# Fitting a nanobody to a sulfurtransferase surface

How does a binder engage a surface where charged and oily side chains sit together? Charged groups give up favorable contact with water when they meet a partner, while nonpolar groups need a close fit. Our target, a sulfurtransferase from a Planctomycetaceae bacterium, poses both problems, and our binder is a nanobody (VHH).

Target sequence: MTKWKRLTSTAGIAVLVLLGSGCGQNRFQQEVETEKVAVKLARHMAEGEYEVISTAELKVLLEKKPEMVLVDAMPYEASFRKQHISGAVQFLFPKGTMETWDSGETAGKSEEEYEALLGEDKDKLVVVYCGFTACGRSHNAALWARRKGYKNVKRYPGGIYAWKGMGLPTVAAE

Starting nanobody: EVQLVESGGGLVQAGGSLRLSCVASGISIEDSAIAWYRQPPGNERDWVATIYGVIRLYADSVKGRFTVSRDNAKNTLYLQMNSLEPEDTATYYCWDEDDDIWGQGTLVTVSS

Computed backbone of the complex, before any changes:
């Protein structure tokens, strides 16, 4: 809990500035960081021409069991094997935007292997996610699904962290 | 290739302060979930703090004394440690959670 009045007192601020940055971040400075995350997401949505969904929306969607592919863009050994959303298939993407396909960033896998994972029906729902909202891996998963012609692509920005934050279960790979 | 390199450890008297650095390469710390852990002599690693997005989390034992921050231009994570106690003596590691990559650690010794 952040008490913004206590963090911004004039006398306390002067002393805390001398002690370094650890004491000086107030709710107004935190809003600048929140703005950076939000603006980056909005720009990614425009670049990738995909929609986004919330944790609550994804939960409802999965309960209806529509024909869809759910992609976990996290590393296999470090993340997917240990925890993922039930029914997800794994395909690694890098955190930074992958403007051209680089198999060195996708665990040696090709565009064609990603397309094969997603399947032949370009009209089916594709939902992609990674770890948390600031993580860029799922932007790449969504961007490249759109580039390969999939028409109904949604990114779940909250990822594993928000999923667990709502108390929803994860599974491990066998 | 992801690498994390900690520095800034050393000997400090109780009540003192120290700032640790964790320099990352092969990833962007701005887009990552990075944690500080510490391993006291002869003990298991204990979680200290985590930073991701706008979120900064701390173990109860360090709240109010330790602060995480990052400098995205230098791709560096910091741990500012104030009001150090002998119980803070440990090797401090940074950890990239989603790649499961650890740094080599930096030793902090707090003398009474």
């Amino acid at each position: 809990m952040t008490k913004w009045k206590r963090l911004t007192s004039t006398a306390g601020i002067a002393v805390l500035v001398l002690l370094g940055s650890g004491c000086g971040q107030n709710r107004f400075q935190q809003e600048v960081e929140t703005e950076k995350v939000a603006v980056k997401l909005a720009r990614h949505m425009a670049e990738g021409e995909y929609e986004v969904i919330s944790t609550a929306e994804l939960k409802v969607l999965l309960e209806k069991k529509p024909e869809m592919v759910l992609v976990d863009a996290m590393p296999y050994e470090a993340s997917f094997r240990k925890q993922h959303i039930s029914g997800a298939v794994q395909f690694l993407f890098p955190k930074g935007t992958m403007e051209t396909w680089d198999s060195g960033e996708t665990a040696g896998k090709s565009e064609e292997e990603y397309e094969a994972l997603l399947g032949e029906d370009k009209d089916k729902l594709v939902v992609v996610y990674c770890g948390f909202t600031a993580c860029g891996r799922s932007h790449n998963a969504a961007l490249w699904a759109r580039r390969k012609g999939y028409k109904n692509v949604k990114r779940y920005p909250g990822g594993i962290y928000a999923w667990k934050g709502m108390g929803l279960p994860t599974v491990a790979a066998e | 290739e992801v690498q994390l390199v900690e520095s800034g450890g050393g000997l400090v008297q109780a009540g003192g302060s120290l700032r640790l650095s964790c320099v990352a390469s092969g990833i962007s710390i701005e887009d990552s979930a990075i944690a500080w852990y510490r391993q006291p002599p002869g003990n298991e690693r204990d979680w200290v703090a985590t930073i991701y997005g706008v979120i900064r989390l701390y173990a109860d034992s360090v709240k109010g004394r330790f602060t995480v921050s990052r400098d995205n231009a230098k791709n560096t994570l910091y741990l500012q440690m104030n009001s150090l106690e002998p119980e803070d003596t440990a090797t401090y590691y940074c950890w990239d959670e989603d790649d499961d990559i650890w740094g080599q650690g930096t030793l902090v010794t707090v003398s009474s």

Numbering runs sequentially along each chain rather than by an antibody scheme. The structures and binding effects here, however plausible, are computed and not measured.

At the start, Asp31 in the binder's CDR1 forms a salt bridge with target Lys40, and the CDR3 aspartates pair with target Lys82, Lys95 and Arg137. Binder Ala33 and Tyr52 rest against target Phe132 and Tyr161. Each mutant is built on, and compared with, the best design so far, which we call the template.

## 1. Y52F/D98E

Relative to the template, Y52F/D98E makes the predicted interaction weaker. In CDR2, Phe52 keeps the tyrosine's packing on target Phe132 and Tyr161. In CDR3, Glu98 keeps the aspartate's contacts with target Met74, Lys95 and Arg137. However, the pose shifts, and binder Asp96 and Asp99 lose their salt bridges to Lys95. The longer acid may disturb its neighbors, though this pair cannot establish that.

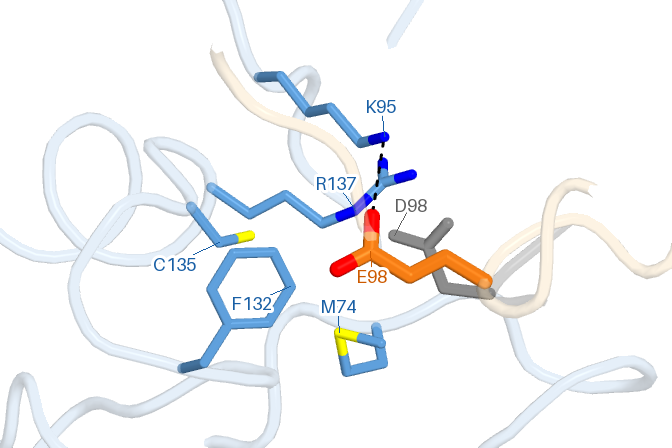
D98E near target Met74, Lys95 and Arg137, with the old side chain gray, the new one orange and target residues blue. The close-ups each come from a single predicted structure, whose polar contacts are dashed; the discussion ignores those that don't recur across predictions.

## 2. V54P

With V54P, the modelled interface is likely better, and this mutant becomes the template. Proline, like valine, packs against Glu33 and Thr34 on a target helix. Binder Arg56 gains a hydrogen bond to target Gln25, while Asp98 gains packing on target Lys95 and loses its bridge to Arg137. Binder Ala33 loses contact with target Tyr161. Proline restricts the backbone, so it may hold CDR2 in a useful shape.

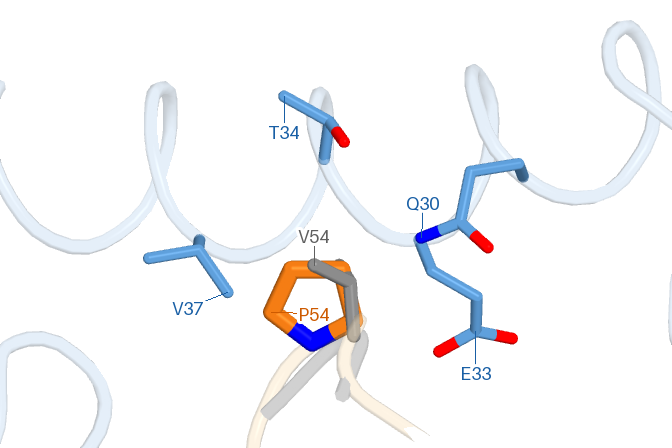
V54P beside target Glu33, Thr34 and Val37.

## 3. S32N/Y58R

Engineered into the template, S32N/Y58R loosens predicted binding. Asn32 in CDR1 retains serine's hydrogen bond to target Lys95 and adds packing, while CDR2 position 58 only grazes the target with either side chain. Binder Asp31 trades packing on Lys95 for a backbone hydrogen bond, and Asp96 loses its bridge to that lysine. Crowding around Lys95 is one possible cause.

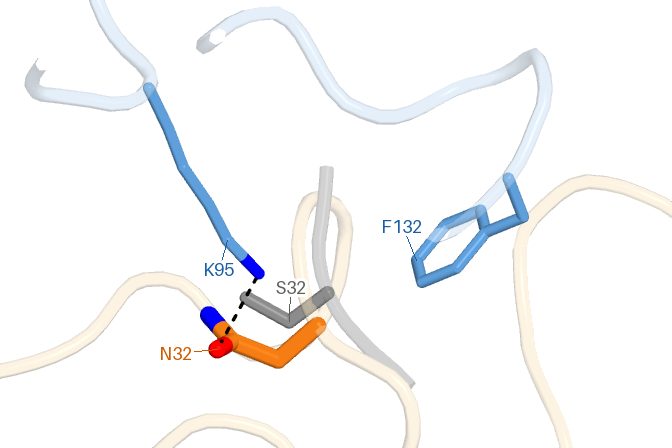
S32N beside target Lys95 and Phe132.

## 4. Y52F/R56T

Y52F/R56T leaves computed binding about as it is, and we keep the template. Phe52 again packs on target Phe132 and Tyr161, while Thr56 in CDR2 gives up arginine's contacts with target Gln25. Unless the effects cancel, neither the tyrosine hydroxyl nor the Gln25 hydrogen bond contributes much. This also casts suspicion on D98E in mutant 1.

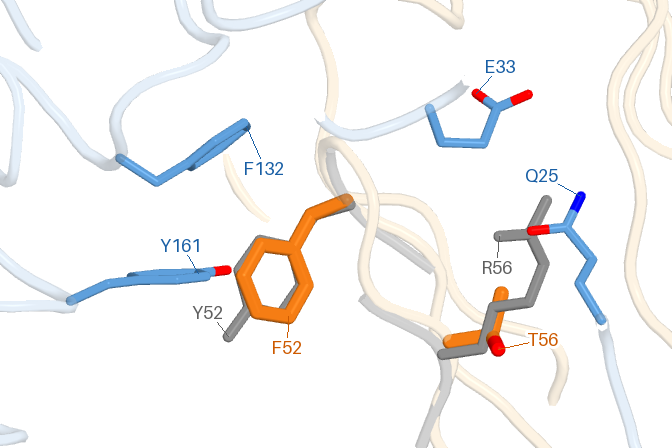
Y52F/R56T with target Gln25, Glu33, Phe132 and Tyr161.

## 5. E97P

If E97P is applied, binding is expected to go down. Glu97 in CDR3 hydrogen-bonds to target Tyr161, whereas proline only brushes Tyr161 and Ala78. Binder Asp96 and Asp98 also lose contacts with target Lys95. Proline's side chain cannot replace the hydrogen bond, and its ring may distort the loop.

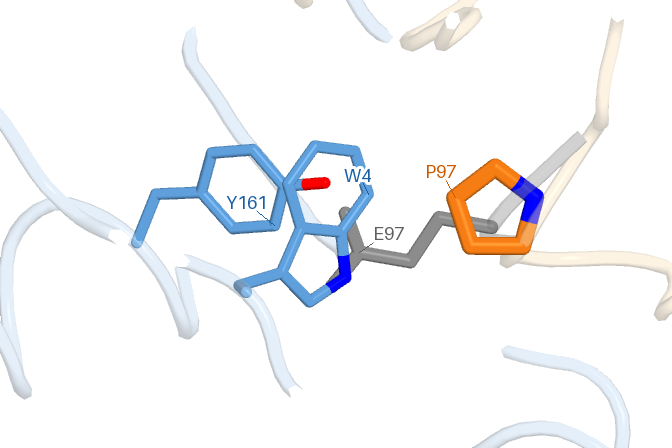
E97P with target Trp4 and Tyr161.

## 6. S32T/I55L

The binder carrying S32T/I55L shows a large loss of predicted affinity. Thr32 keeps the hydrogen bond to target Lys95 and adds packing, and CDR2 position 55 has no lasting target contact before or after. The contacts do not explain the loss. Both mutations alter branching near the backbone, which might affect loop shape.

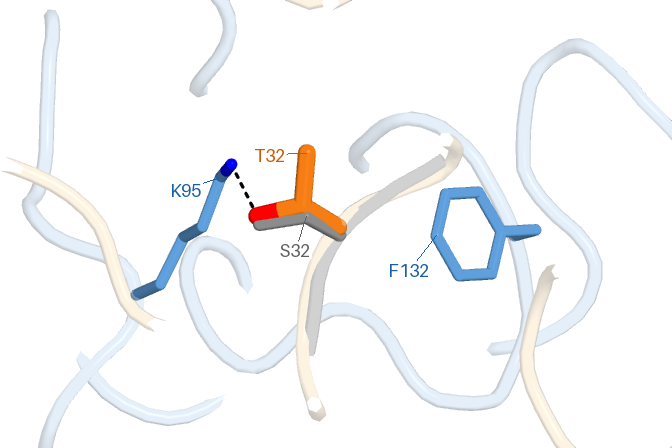
S32T beside target Lys95 and Phe132.

## 7. D31L/D98V

D31L/D98V makes the predicted interaction far weaker, and no reliable binding pose emerges. In the template, binder Asp31 pairs with target Lys40 and Asp98 with target Lys95. Two nonpolar replacements remove both charges at once, so we cannot tell from this mutant what either does alone.

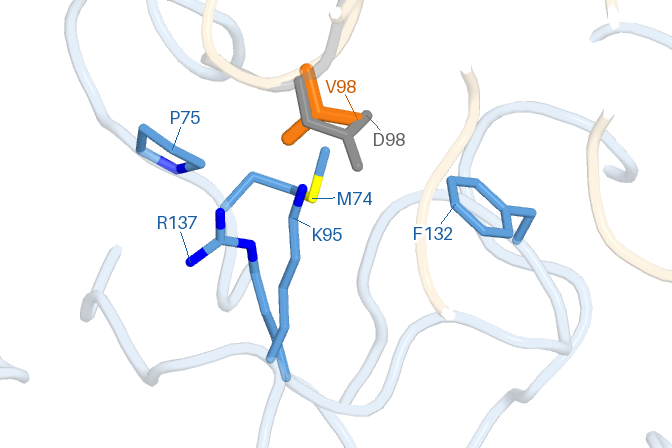
D98V with target Met74, Lys95 and Arg137.

## 8. D98Y

With D98Y, the modelled interface is likely much worse. Tyrosine gives up the bridge to target Lys95 and spreads over Met74, Ser79, Phe132 and Tyr161. Meanwhile, binder Asp100 loses both its packing on target Ala78 and its bridge to Lys82. The bulky ring seems to make its contacts at a neighbor's expense.

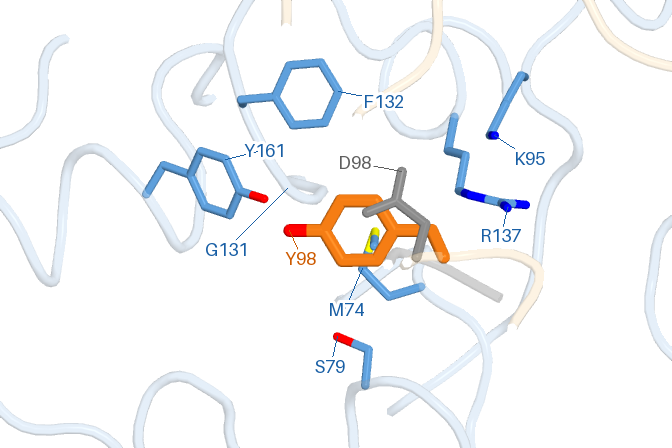
D98Y among target Met74, Ser79, Phe132 and Tyr161.

## 9. S32D/Y52D

Introducing S32D/Y52D greatly loosens predicted binding and leaves the pose uncertain. Binder Ser32 had hydrogen-bonded to target Lys95, and Tyr52 had covered target Phe132 and Tyr161. A small carboxylate is a poor substitute for a ring against aromatic side chains. That makes Y52D a plausible cause, although S32D may contribute.

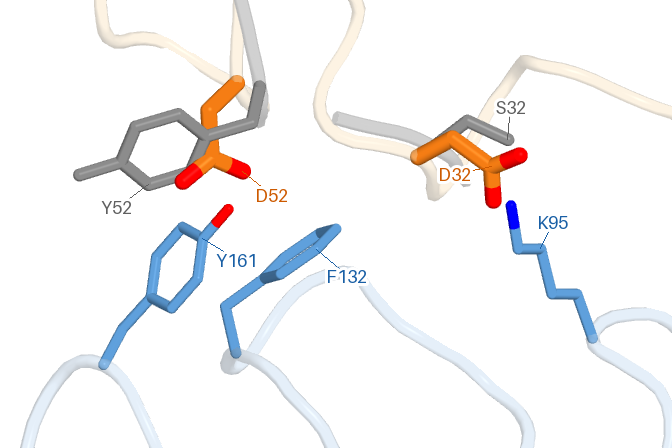
S32D/Y52D laid onto the template's pose, with target Lys95, Phe132 and Tyr161.

## 10. P54I/R56K

What P54I/R56K does to computed binding is weaken it sharply. Ile54 still packs on target Glu33 and Thr34, but Lys56 hardly reaches target Gln25, and binder Arg70 loses a salt bridge to Glu33. Asp98 regains its bridge to target Arg137, which does not compensate. Since mutant 4 tolerated losing Arg56, removing the proline is the likelier problem.

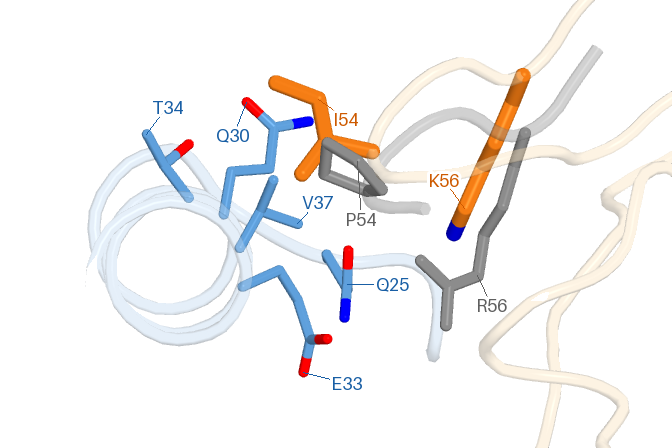
P54I/R56K with target Gln25, Glu33 and Thr34.

## 11. P54T/D98I

With P54T/D98I, predicted binding goes down. Thr54 keeps the contacts with target Glu33 and Thr34. Ile98 packs on target Met74 and Phe132 but gives up Lys95. The cost could come from a more flexible CDR2, from the change in CDR3, or from both.

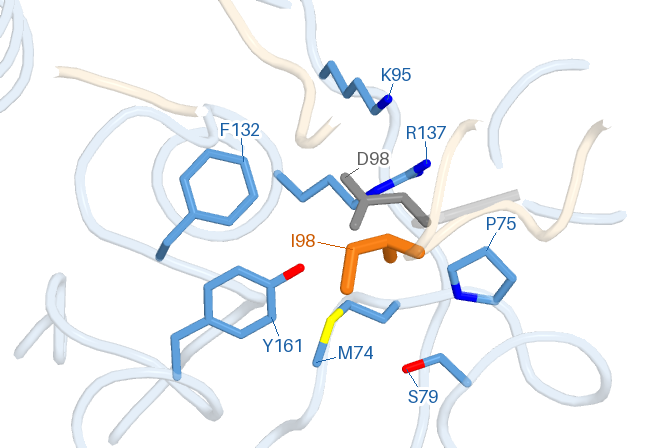
D98I with target Met74, Lys95 and Phe132.

## 12. D99E/D100F

In comparison to the template, D99E/D100F shows a steep drop in modelled affinity. Glu99 retains the bridge to target Arg137 and adds packing on Lys95. Phe100 lies against target Met74, Pro75, Ala78 and Ser79 but cannot pair with Lys82. As in mutant 8, added aromatic packing comes with loss of the Lys82 bridge, suggesting that this charge pair is worth more.

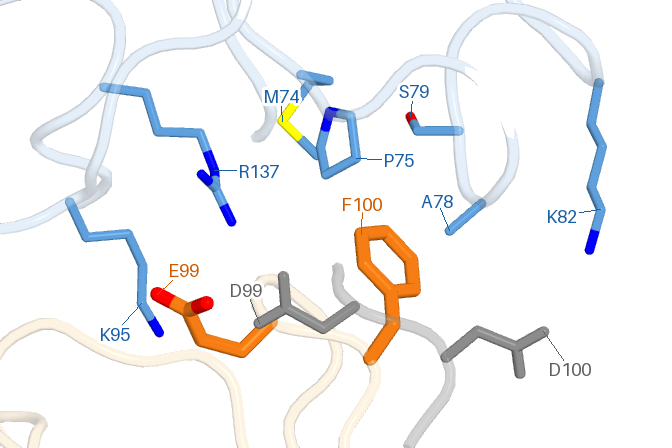
D99E/D100F with target Met74, Ala78, Lys82 and Arg137.

## 13. P54H

P54H makes the predicted interaction weaker. Histidine still touches target Glu33 but loses Thr34. This single mutation isolates position 54 and supports the idea that proline's compact, constrained ring suits the target helix.

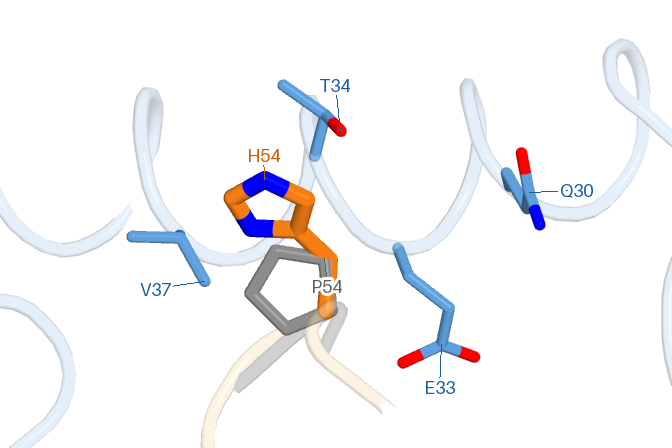
P54H beside target Glu33 and Thr34.

## 14. I27G/P54R

With I27G/P54R, the computed interface is likely far worse, and no dependable pose is found. Ile27 in CDR1 had only skimmed target Lys95, while Pro54 had packed on target Glu33 and Thr34. Arginine could in principle pair with Glu33, but both mutations add backbone freedom and may unsettle their loops.

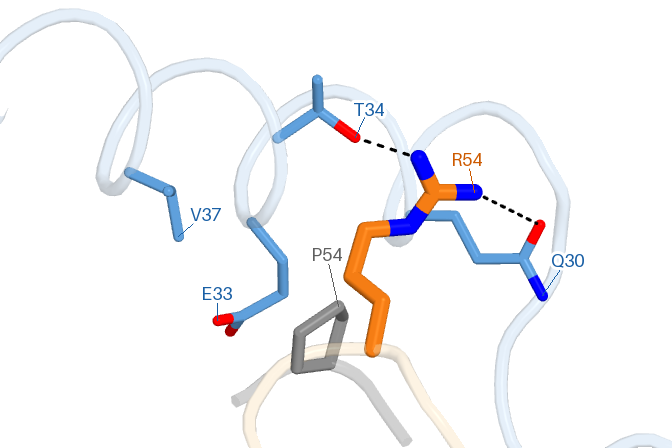
P54R with target Glu33, Thr34 and Val37.

## 15. I27D/D31E

Engineered into the template, I27D/D31E tightens predicted binding, and both mutations are carried forward. Asp27 turns a marginal contact into packing and a salt bridge with target Lys95. Glu31 retains the bridge to target Lys40 and the packing on Lys95, and binder Glu30 now pairs with Lys40 too. Better charge matching probably explains the gain, though we cannot divide the credit.

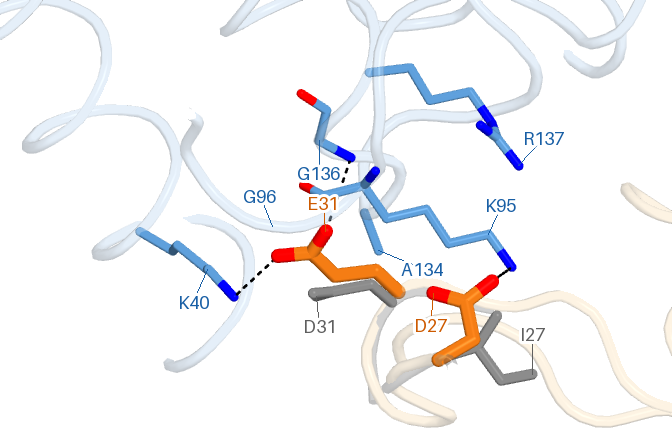
I27D/D31E with target Lys40, Lys95 and Arg137.

## 16. D98V

D98V strengthens predicted binding and is kept. Valine packs on target Met74 and gives up aspartate's contacts with Lys95. With binder Asp27 now serving that lysine, the charge at 98 may be dispensable, and a small nonpolar group suits methionine. The same mutation appeared in mutant 7, which points to D31L as the problem there, although the templates also differ.

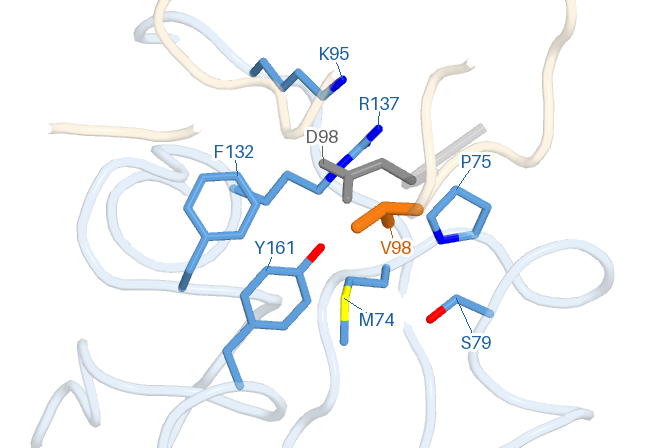
D98V with target Met74, Lys95 and Phe132.

## What the target wants

The best design carries I27D/D31E/V54P/D98V. It is predicted to bind far better than the starting nanobody, with a confidently modelled interface.

Final nanobody: EVQLVESGGGLVQAGGSLRLSCVASGDSIEESAIAWYRQPPGNERDWVATIYGPIRLYADSVKGRFTVSRDNAKNTLYLQMNSLEPEDTATYYCWDEVDDIWGQGTLVTVSS

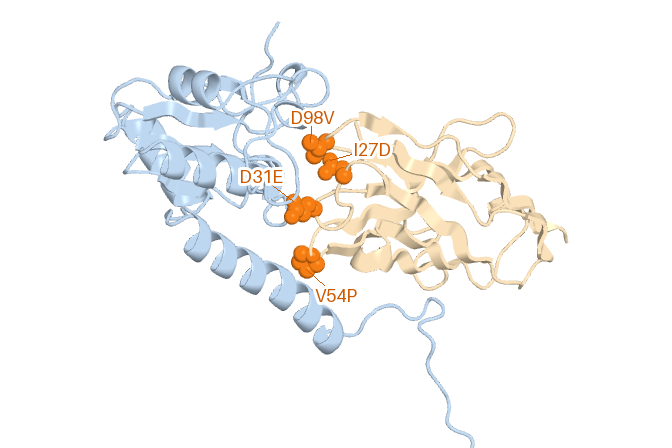
The final complex, with the target pale blue, the binder pale orange and side chains that differ from the start as orange spheres.

The predictions favor acids facing the target's basic residues. Binder Glu30 and Glu31 pair with target Lys40, and Asp27, Asp96 and Asp99 with target Lys95. Asp27 and Asp99 also reach target Arg137, while Asp100 pairs with target Lys82. Binder Ser32 and Glu97 add hydrogen bonds to target Lys95 and Tyr161, respectively.

Nonpolar contacts appear to depend on fit. The models favor an aromatic ring at binder position 52, alongside Ala33, against target Phe132 and Tyr161. They favor proline at 54 against the target helix and, with the more acidic CDR1 in place, valine at 98 against target Met74.

They argue against tyrosine at 98, proline at 97 and replacing Pro54. More tentatively, because the evidence comes from double mutants, avoid removing the acid at 31 or 100, putting a charge at 52, or changing Ser32. Extra packing is not expected to help if it costs the salt bridges around it.